# Designing a nanobody against an EthD domain-containing protein

The target is a bacterial EthD domain-containing protein.

Target sequence: MHSIVFIFKRHAELTLEEFYHHYEHVHGPIARQLPGLVEYRQHPVREAGSGDGDYADKLQGYDAISTYTFESAEAAAVAWTSETGKILDDDTLRMLDVSTMITMPVTIRTVFTQS

Starting nanobody, numbered sequentially along the chain: QVQLVESGGGLVQAGGSLRLSCAVSGRIGLNSFIGWFRQAPGKEREFVAGILVGNGETYVADSAKGRFTISRDNAKNSVYLQMDSLKPEDTALYYCAAILYFIPDLRDVPSAYDYWGQGTQVTVSS

Predicted structure:
């Protein structure tokens, strides 16, 4: 398995509400069509609710974490160079500030899931 | 297909400056990496500097740190290597190369690069 995490800030022209809508309803449907994708997860950073205030500030304005899993690095390379990968890159430029994007290789482990 | 065309090489005296350009054509994605290598006569290709297309993160070899700066012009699909304080040991054929899907540990491994330019000669006289 080959998993990559992207951590980023939304594009400066987007409000949080516009970003949440775009991320889920525009970006997500494009991303899920990547060839060879095993799993894709979105983790939008939620607005602070009761008790969350200090956590939102400590994230230094980061708005989301995306996780992509492929069977191998070679499968990921095929996906990102595909036509869907190009369309997704174009949508990425509209949705986020790529200069803020942190890329991190990870191992994903599910230790517990309540069925 | 990706094509890489280097330019800007030439003859310069020690202490001088040159700016190399790499014109990139074809599909280059946000996860791609453009690197500069150099090869002196009788030596192997060595990594000089590179830039991640998406976030602009740069990597510079120790031998070039503080003297060379890499940058990218998004509008022209070009990558630049600004070389200052040039030394005779910087004399080499300079190559632009691309990895389509970047893995940072492979940045200095020539066999990991998918595409290569033809090279531009830099000659630094004492």
């Amino acid at each position: 398995m080959h998993s990559i995490v992207f951590i980023f800030k939304r594009h400066a022209e987007l409000t949080l509400e516009e970003f949440y809508h775009h991320y889920e309803h525009v970006h997500g449907p494009i991303a899920r069509q990547l060839p060879g994708l095993v799993e894709y997860r979105q983790h939008p950073v939620r607005e602070a609710g009761s008790g969350d205030g200090d956590y939102a500030d400590k994230l230094q304005g980061y708005d989301a974490i995306s996780t992509y899993t492929f069977e191998s690095a070679e499968a990921a390379a095929v996906a990102w160079t595909s036509e869907t990968g190009k369309i997704l890159d174009d949508d990425t430029l509209r949705m986020l500030d790529v200069s803020t994007m942190i890329t991190m290789p990870v191992t994903i482990r599910t230790v517990f899931t309540q069925s | 297909q990706v094509q890489l065309v280097e330019s800007g090489g030439g003859l310069v005296q020690a202490g001088g400056s040159l700016r190399l350009s790499c014109a990139v054509s074809g599909r280059i994605g946000l996860n791609s990496f453009i690197g500069w290598f150099r090869q002196a006569p009788g030596k192997e290709r060595e990594f000089v500097a590179g830039i991640l297309v998406g976030n602009g993160e740069t990597y510079v070899a120790d031998s070039a740190k503080g003297r060379f700066t890499i940058s990218r012009d998004n509008a022209k699909n070009s990558v630049y290597l600004q070389m200052d304080s040039l030394k005779p040991e910087d004399t080499a054929l300079y190559y632009c190369a691309a990895i389509l899907y970047f893995i940072p540990d492979l940045r200095d491994v020539p066999s990991a690069y998918d595409y290569w330019g033809q090279g531009t000669q830099v000659t630094v006289s004492s």

Every structure and binding outcome described here comes from computation, not from experiment.

## CDR1 and its neighbouring loops

What does L30H, in the nanobody's CDR1, do to the starting design?

Predicted binding is greatly reduced. In the parent, meaning the best design so far, Leu30 packs against target helix residues Asp89, Thr92 and Leu93, and its backbone hydrogen-bonds to Asp89. With histidine there, the nanobody cannot be placed reliably on the target. A flat, polar ring probably suits this spot less well than leucine's branched hydrocarbon. The starting design remains the parent.

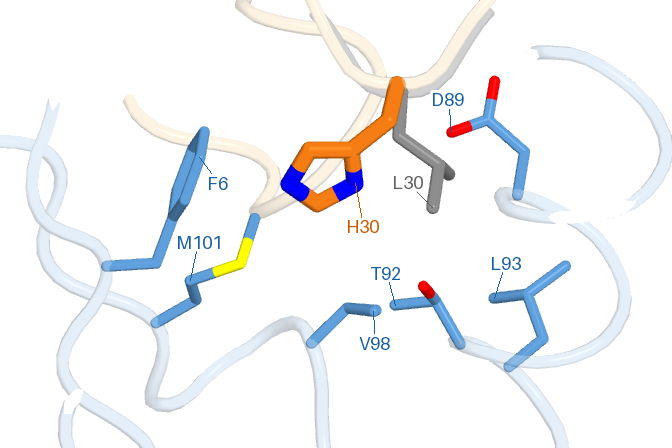
L30H overlaid on the parent's pose near target Asp89, Thr92 and Leu93, with the old side chain gray, the new one orange and target residues blue. Only one of the repeated predictions is pictured each time, with dashes for its possible hydrogen bonds; a bond that most other predictions lack is treated as absent in the text.

How does I28L, also in CDR1, compare?

This design is a better predicted binder and becomes the parent. Neither isoleucine nor leucine makes lasting contact with the target, but other contacts appear. The nanobody's Arg27 gains a salt bridge to target Asp90 and a hydrogen bond to the backbone of Lys86, while its Asn55 packs against target Met101. Moving the side chain's branch away from the backbone may let CDR1 settle differently.

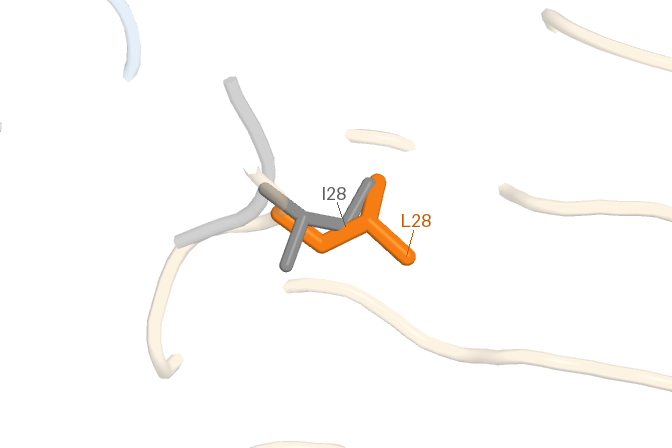
I28L, with no target residue close enough to draw.

What happens when L30R, G54A, Y101H and I103N are combined across the three CDRs?

The design badly underperforms in silico and is set aside. In the parent, Gly54 only grazes target Val98, Ile103 rests on His2, and Tyr101 hydrogen-bonds to His2 while packing against it, Ala76, Ala77 and Trp80. Along with Leu30, much of the nonpolar contact surface is swapped for polar or charged groups. That may explain why no dependable pose emerges, though no single mutation can be blamed.

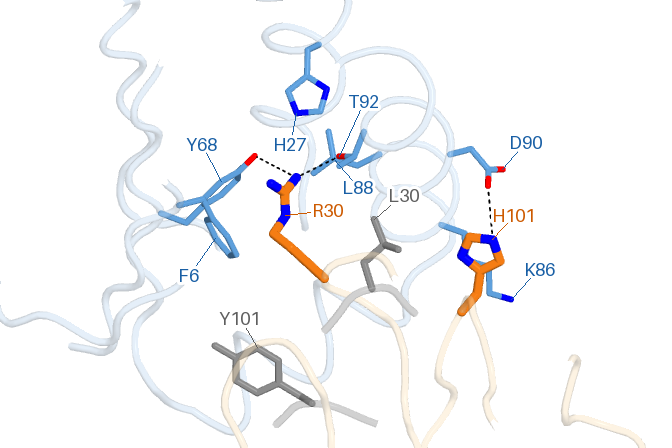
L30R and Y101H, drawn with target residues including Phe6, Lys86, Asp90 and Thr92.

What about G29F, G56Q, L100G and I103D?

Together they are predicted to be very damaging, and the parent stays. Gly29 sits just within reach of target Asp89, and Gly56 has no steady partner. In CDR3, Leu100 packs on target Thr81 and Ile103 on His2. The mutations add bulk at both glycines, remove the leucine side chain and put a charge in place of isoleucine. The resulting pose is too uncertain to separate these effects.

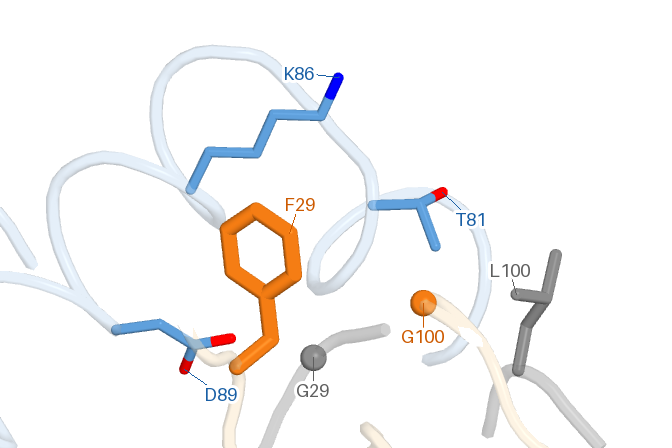
G29F and L100G with target Thr81, Lys86 and Asp89.

How do G29F and N31L fare as a pair within CDR1?

They give a far poorer predicted binder, with no trustworthy pose, and are dropped. The parent's Asn31 lies against Phe6 on a target strand, a neighbour that should be chemically comfortable for leucine. Suspicion therefore leans toward the phenylalanine, which may crowd the loop beside target Asp89, but the pair does not isolate it.

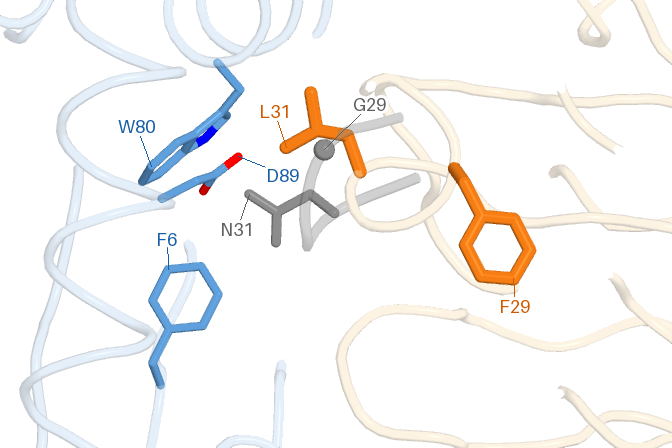
N31L and G29F laid onto the parent's pose, near target Phe6, Trp80 and Asp89.

What follows from G29R, L30Y, L100T and Y101N?

Predicted binding is sharply reduced, so none is kept. Arginine at 29 might seem a partner for target Asp89, but the model finds no convincing arrangement in which to check that. The design also enlarges Leu30, shortens Leu100 beside target Thr81, and removes the Tyr101 ring that covers target Ala76, Ala77 and Trp80. Any of these could contribute.

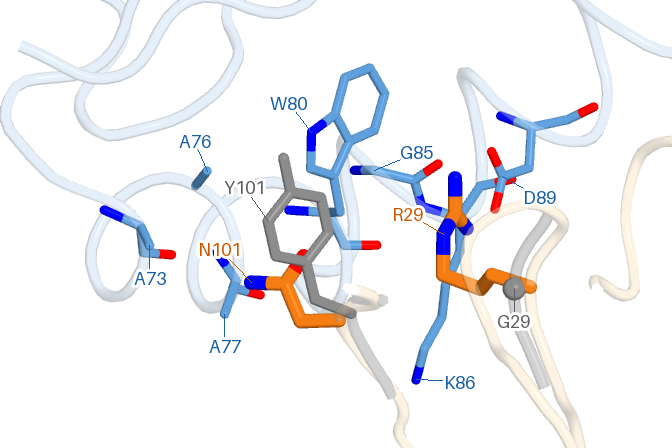
Y101N and G29R on the parent's pose, with target residues including Ala76, Trp80 and Asp89.

## The loops facing the target's strands

What do I103L and R107E do in CDR3?

The pair is predicted to be advantageous, and both mutations enter the parent. Leu103 packs on target His2 as isoleucine did, preserving a nonpolar contact with the ring. Position 107 has no stable target contact with either charge. Nearby, the nanobody's Pro104 now packs against target Pro105, although Asn55 loses its packing on Met101. A small adjustment of CDR3 could account for the gain, and either mutation might cause it.

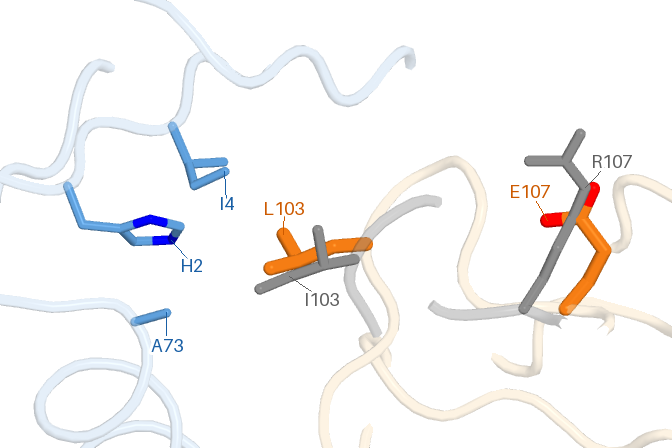
I103L and R107E, with target His2, Ile4 and Ala73.

What is the effect of G29P, N31L and S32G in CDR1, with S111G in CDR3?

The design is predicted to bind more tightly, and all four mutations are carried forward. Asn31 only brushes target Phe6 and Trp80 in this parent, whereas Leu31 packs against both and against Thr103. Pro29 lightly touches target Trp80, Thr81 and Asp89, and the nanobody's Tyr101 extends its packing to Ala73. Positions 32 and 111 have no regular target contact before or after.

Leucine suits aromatic neighbours, and proline may steady the loop, but the credit belongs to the group. Its success does strengthen the suspicion that phenylalanine was the trouble in the G29F and N31L pair.

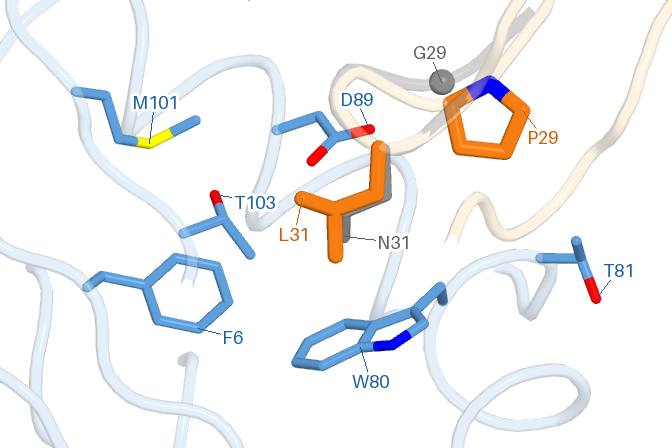
N31L and G29P among target residues including Phe6, Trp80, Asp89 and Thr103.

## Leu30 and the surrounding contacts

How does the parent respond to R27N with L30M?

This design is predicted to bind far more weakly and is not retained. Arg27 pairs its positive charge with target Asp90, packs on Lys86 and hydrogen-bonds to that residue's backbone. Asparagine is shorter and neutral, so it cannot supply the salt bridge. Methionine keeps position 30 hydrophobic but gives up leucine's branched shape. With no reliable pose, either change could be responsible.

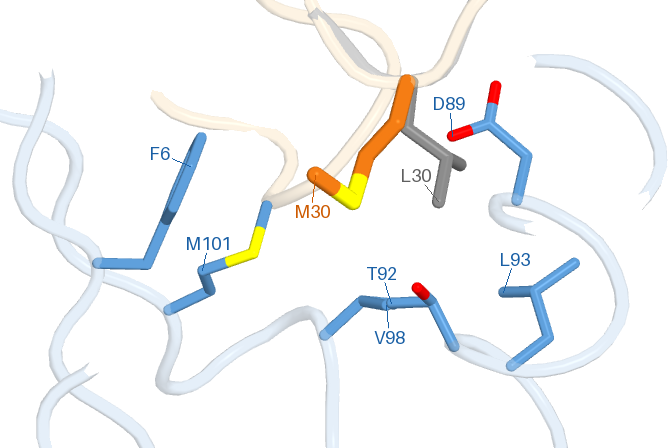
L30M overlaid on the parent's pose, near target Asp89, Thr92 and Leu93.

What if L30W is paired with Y101L?

The result is a much poorer predicted binder, and the parent is unchanged. Tyr101 by now spans target His2, Ile4, Ala73, Ala76, Ala77 and Trp80. Leucine offers neither its broad ring nor a hydroxyl for hydrogen bonding, while tryptophan may be too large for Leu30's place against the helix. Both new side chains are hydrophobic, yet no credible complex forms in the model, which suggests that shape matters too.

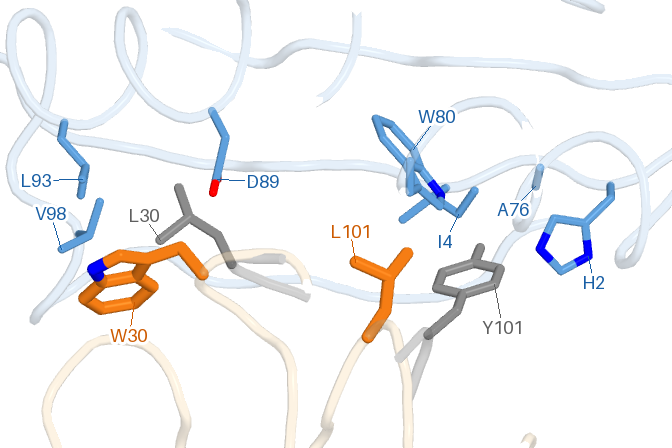
Y101L and L30W with target residues including His2, Trp80, Asp89 and Leu93.

How do L30K and L31R affect CDR1?

They are predicted to be severely damaging and are discarded. The parent's leucines lie against target Asp89, Thr92 and Leu93 in one case, and Phe6, Trp80 and Thr103 in the other. The design has no well-supported pose. Despite the nearby aspartate, this surface is largely uncharged, and burying positive groups against it is probably costly.

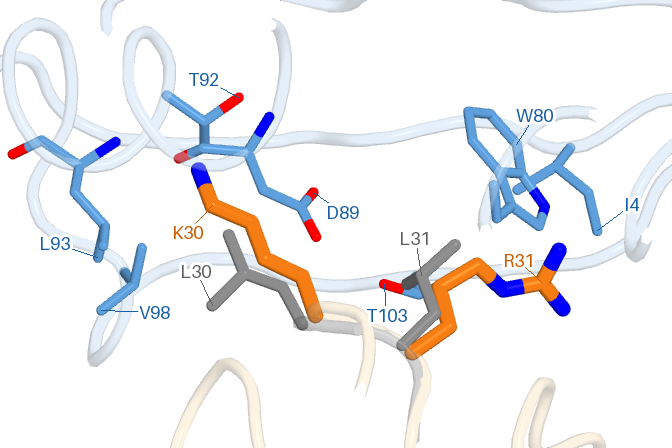
L31R and L30K on the parent's pose, with target residues including Trp80, Asp89, Leu93 and Thr103.

And L30R with L31F at the same positions?

Predicted binding is heavily reduced, and the parent keeps both leucines. Phenylalanine at 31 could in principle pack with target Phe6 and Trp80, but the placement is too doubtful to show it. Arginine again brings length and charge to Leu30's site beside target Leu93. Since every design that replaces Leu30 has fared badly, this one says little about Phe31 itself.

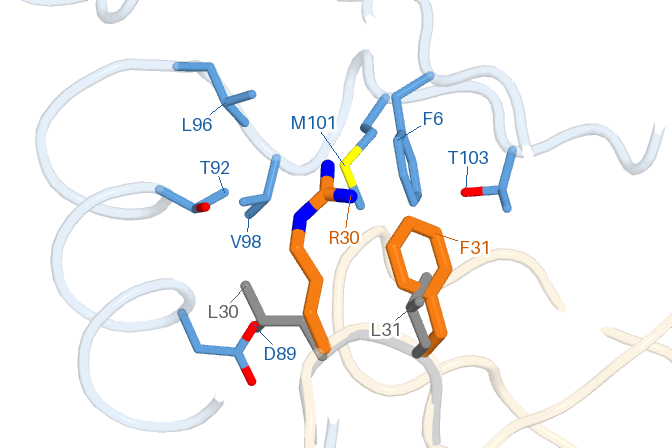
L31F and L30R laid onto the parent's pose, near target Phe6, Asp89 and Met101.

## Across the three CDRs

What does D114N do near the end of CDR3?

Predicted binding is essentially unchanged. Neither aspartate nor asparagine engages the target steadily, so the charge here appears to matter little to the interface. The parent keeps Asp114.

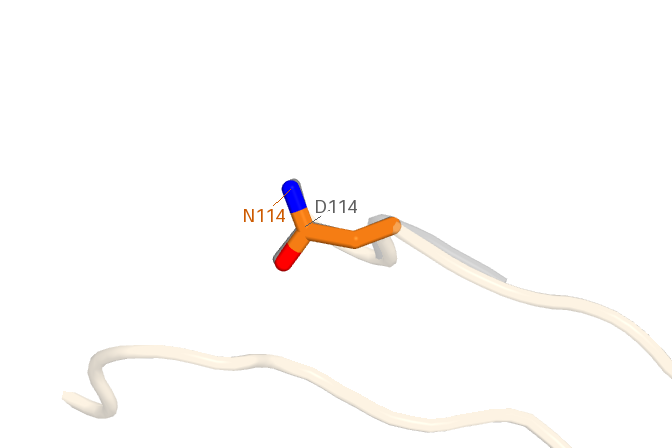
D114N, with no target residue near enough to show.

How do N55V in CDR2 and L100G in CDR3 perform together?

The design underperforms in silico and is not adopted. The parent's Asn55 packs on target Ser99 and hydrogen-bonds to the backbone of Met101, in a target loop. Valine has no polar side-chain group and merely skims Val98, Ser99 and Met101. Gly100 scarcely reaches target Thr81, although the nanobody's Pro29 now packs there. Arg27 also loses its packing on target Lys86, and Tyr101 on Ala73. The interface seems to loosen at several points, and both mutations may contribute.

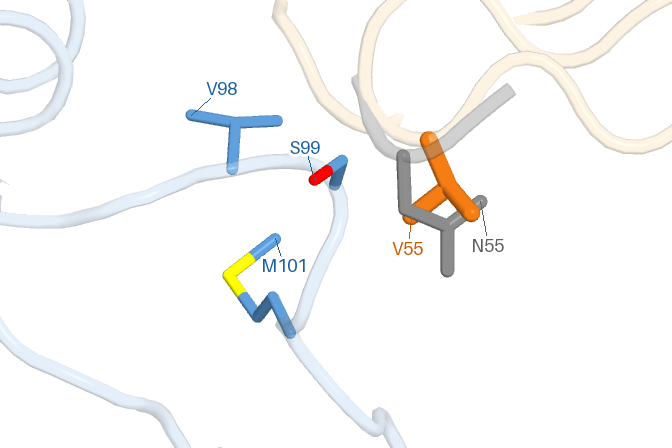
N55V beside target Val98, Ser99 and Met101.

What comes of R27Y, L30I, N55D and L100W?

This combination is a far poorer predicted binder, lacking any reliable pose, and the parent stands. Tyrosine cannot replace Arg27's salt bridge to target Asp90, and isoleucine branches differently from Leu30. Aspartate lacks the hydrogen-bond donor that Asn55 may offer the backbone of target Met101, while tryptophan adds considerable bulk beside Thr81. Their individual costs cannot be told apart.

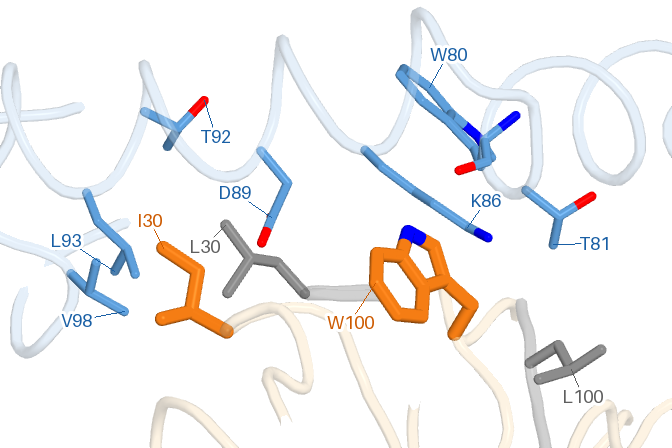
L30I and L100W with target residues including Thr81, Asp89, Thr92 and Leu93.

What does P29I do on its own?

It is predicted to be highly damaging, so proline stays. Pro29 makes only light contact with target Trp80, Thr81 and Asp89, which hardly explains why the modelled pose becomes unreliable. Glycine and proline both work here, whereas designs with phenylalanine, arginine or isoleucine fare badly. The position may need a compact residue, or one that favors a particular bend just before Leu30.

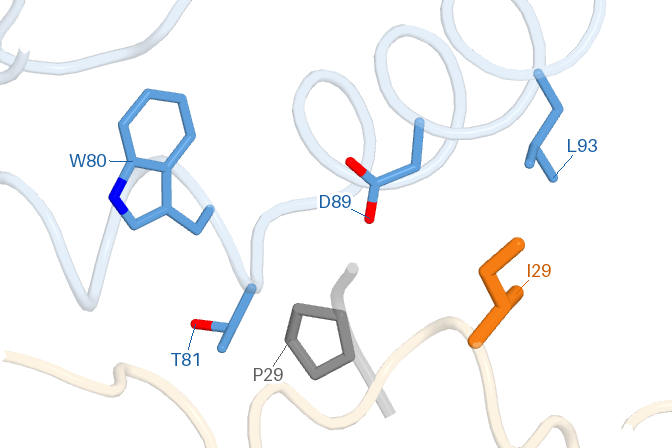
P29I overlaid on the parent's pose, near target Trp80, Thr81, Asp89 and Leu93.

What happens when L31N restores the original residue?

The mutation is predicted to be tolerated, with no clear gain or loss. Asn31 packs on target Phe6 but gives up leucine's packing on Trp80 and Thr103. Elsewhere, Pro29 settles against target Thr81, and Arg27 loses its hydrogen bond to the Lys86 backbone. Leucine's wider contact thus seems dispensable, and the earlier gain that included N31L probably owes much to the accompanying mutations. The parent retains Leu31.

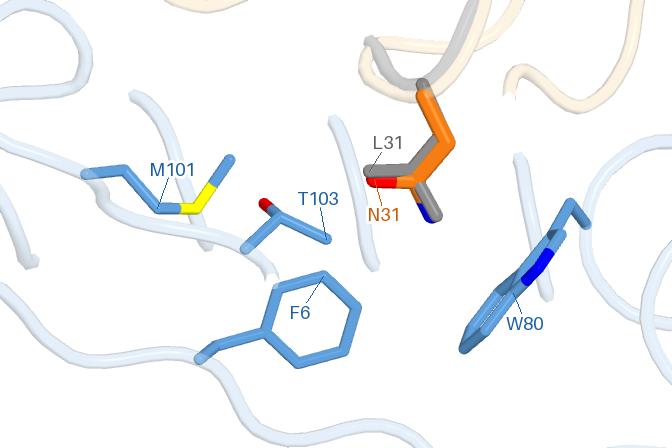
L31N with target Phe6, Trp80, Met101 and Thr103.

How does L100T fare alone?

It performs about as well as the parent in silico, and Leu100 is kept. Threonine packs on target Thr81 just as leucine does, so a smaller, partly polar side chain appears sufficient. This suggests that L100T was not the main problem when it accompanied G29R, L30Y and Y101N.

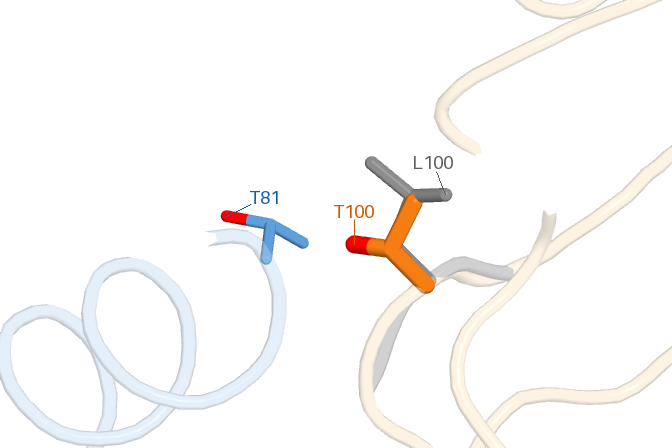
L100T next to target Thr81.

## The whole interface

The best design carries I28L, G29P, N31L, S32G, I103L, R107E and S111G. It is a far better predicted binder than the starting nanobody, and its interface is modelled with confidence.

Final sequence: QVQLVESGGGLVQAGGSLRLSCAVSGRLPLLGFIGWFRQAPGKEREFVAGILVGNGETYVADSAKGRFTISRDNAKNSVYLQMDSLKPEDTALYYCAAILYFLPDLEDVPGAYDYWGQGTQVTVSS

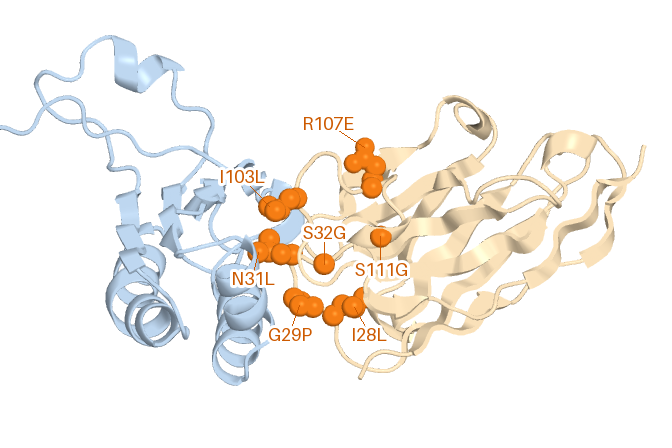
The final complex, with the target pale blue, the nanobody pale orange and side chains that differ from the start as orange spheres.

What does this target want from a binder?

The predictions favor leucine at nanobody position 30, against target Asp89, Thr92 and Leu93, preceded by proline or glycine at 29. They also favor Tyr101 spread from target His2 to Trp80, Arg27 paired with Asp90, and Asn55 hydrogen-bonded to the Met101 backbone. Those three were only mutated alongside other positions, so their individual importance is less certain.

There is more latitude elsewhere. Position 31 accepts leucine or asparagine against target Phe6, and position 100 accepts leucine or threonine against Thr81. Position 103 suits an aliphatic residue on target His2, with Pro104 meeting target Pro105. Residues without direct contacts also deserve attention, as Leu28 shows.

The predictions argue against replacing Leu30, putting a long or branched side chain at 29, or trading the nonpolar contact residues for charged ones.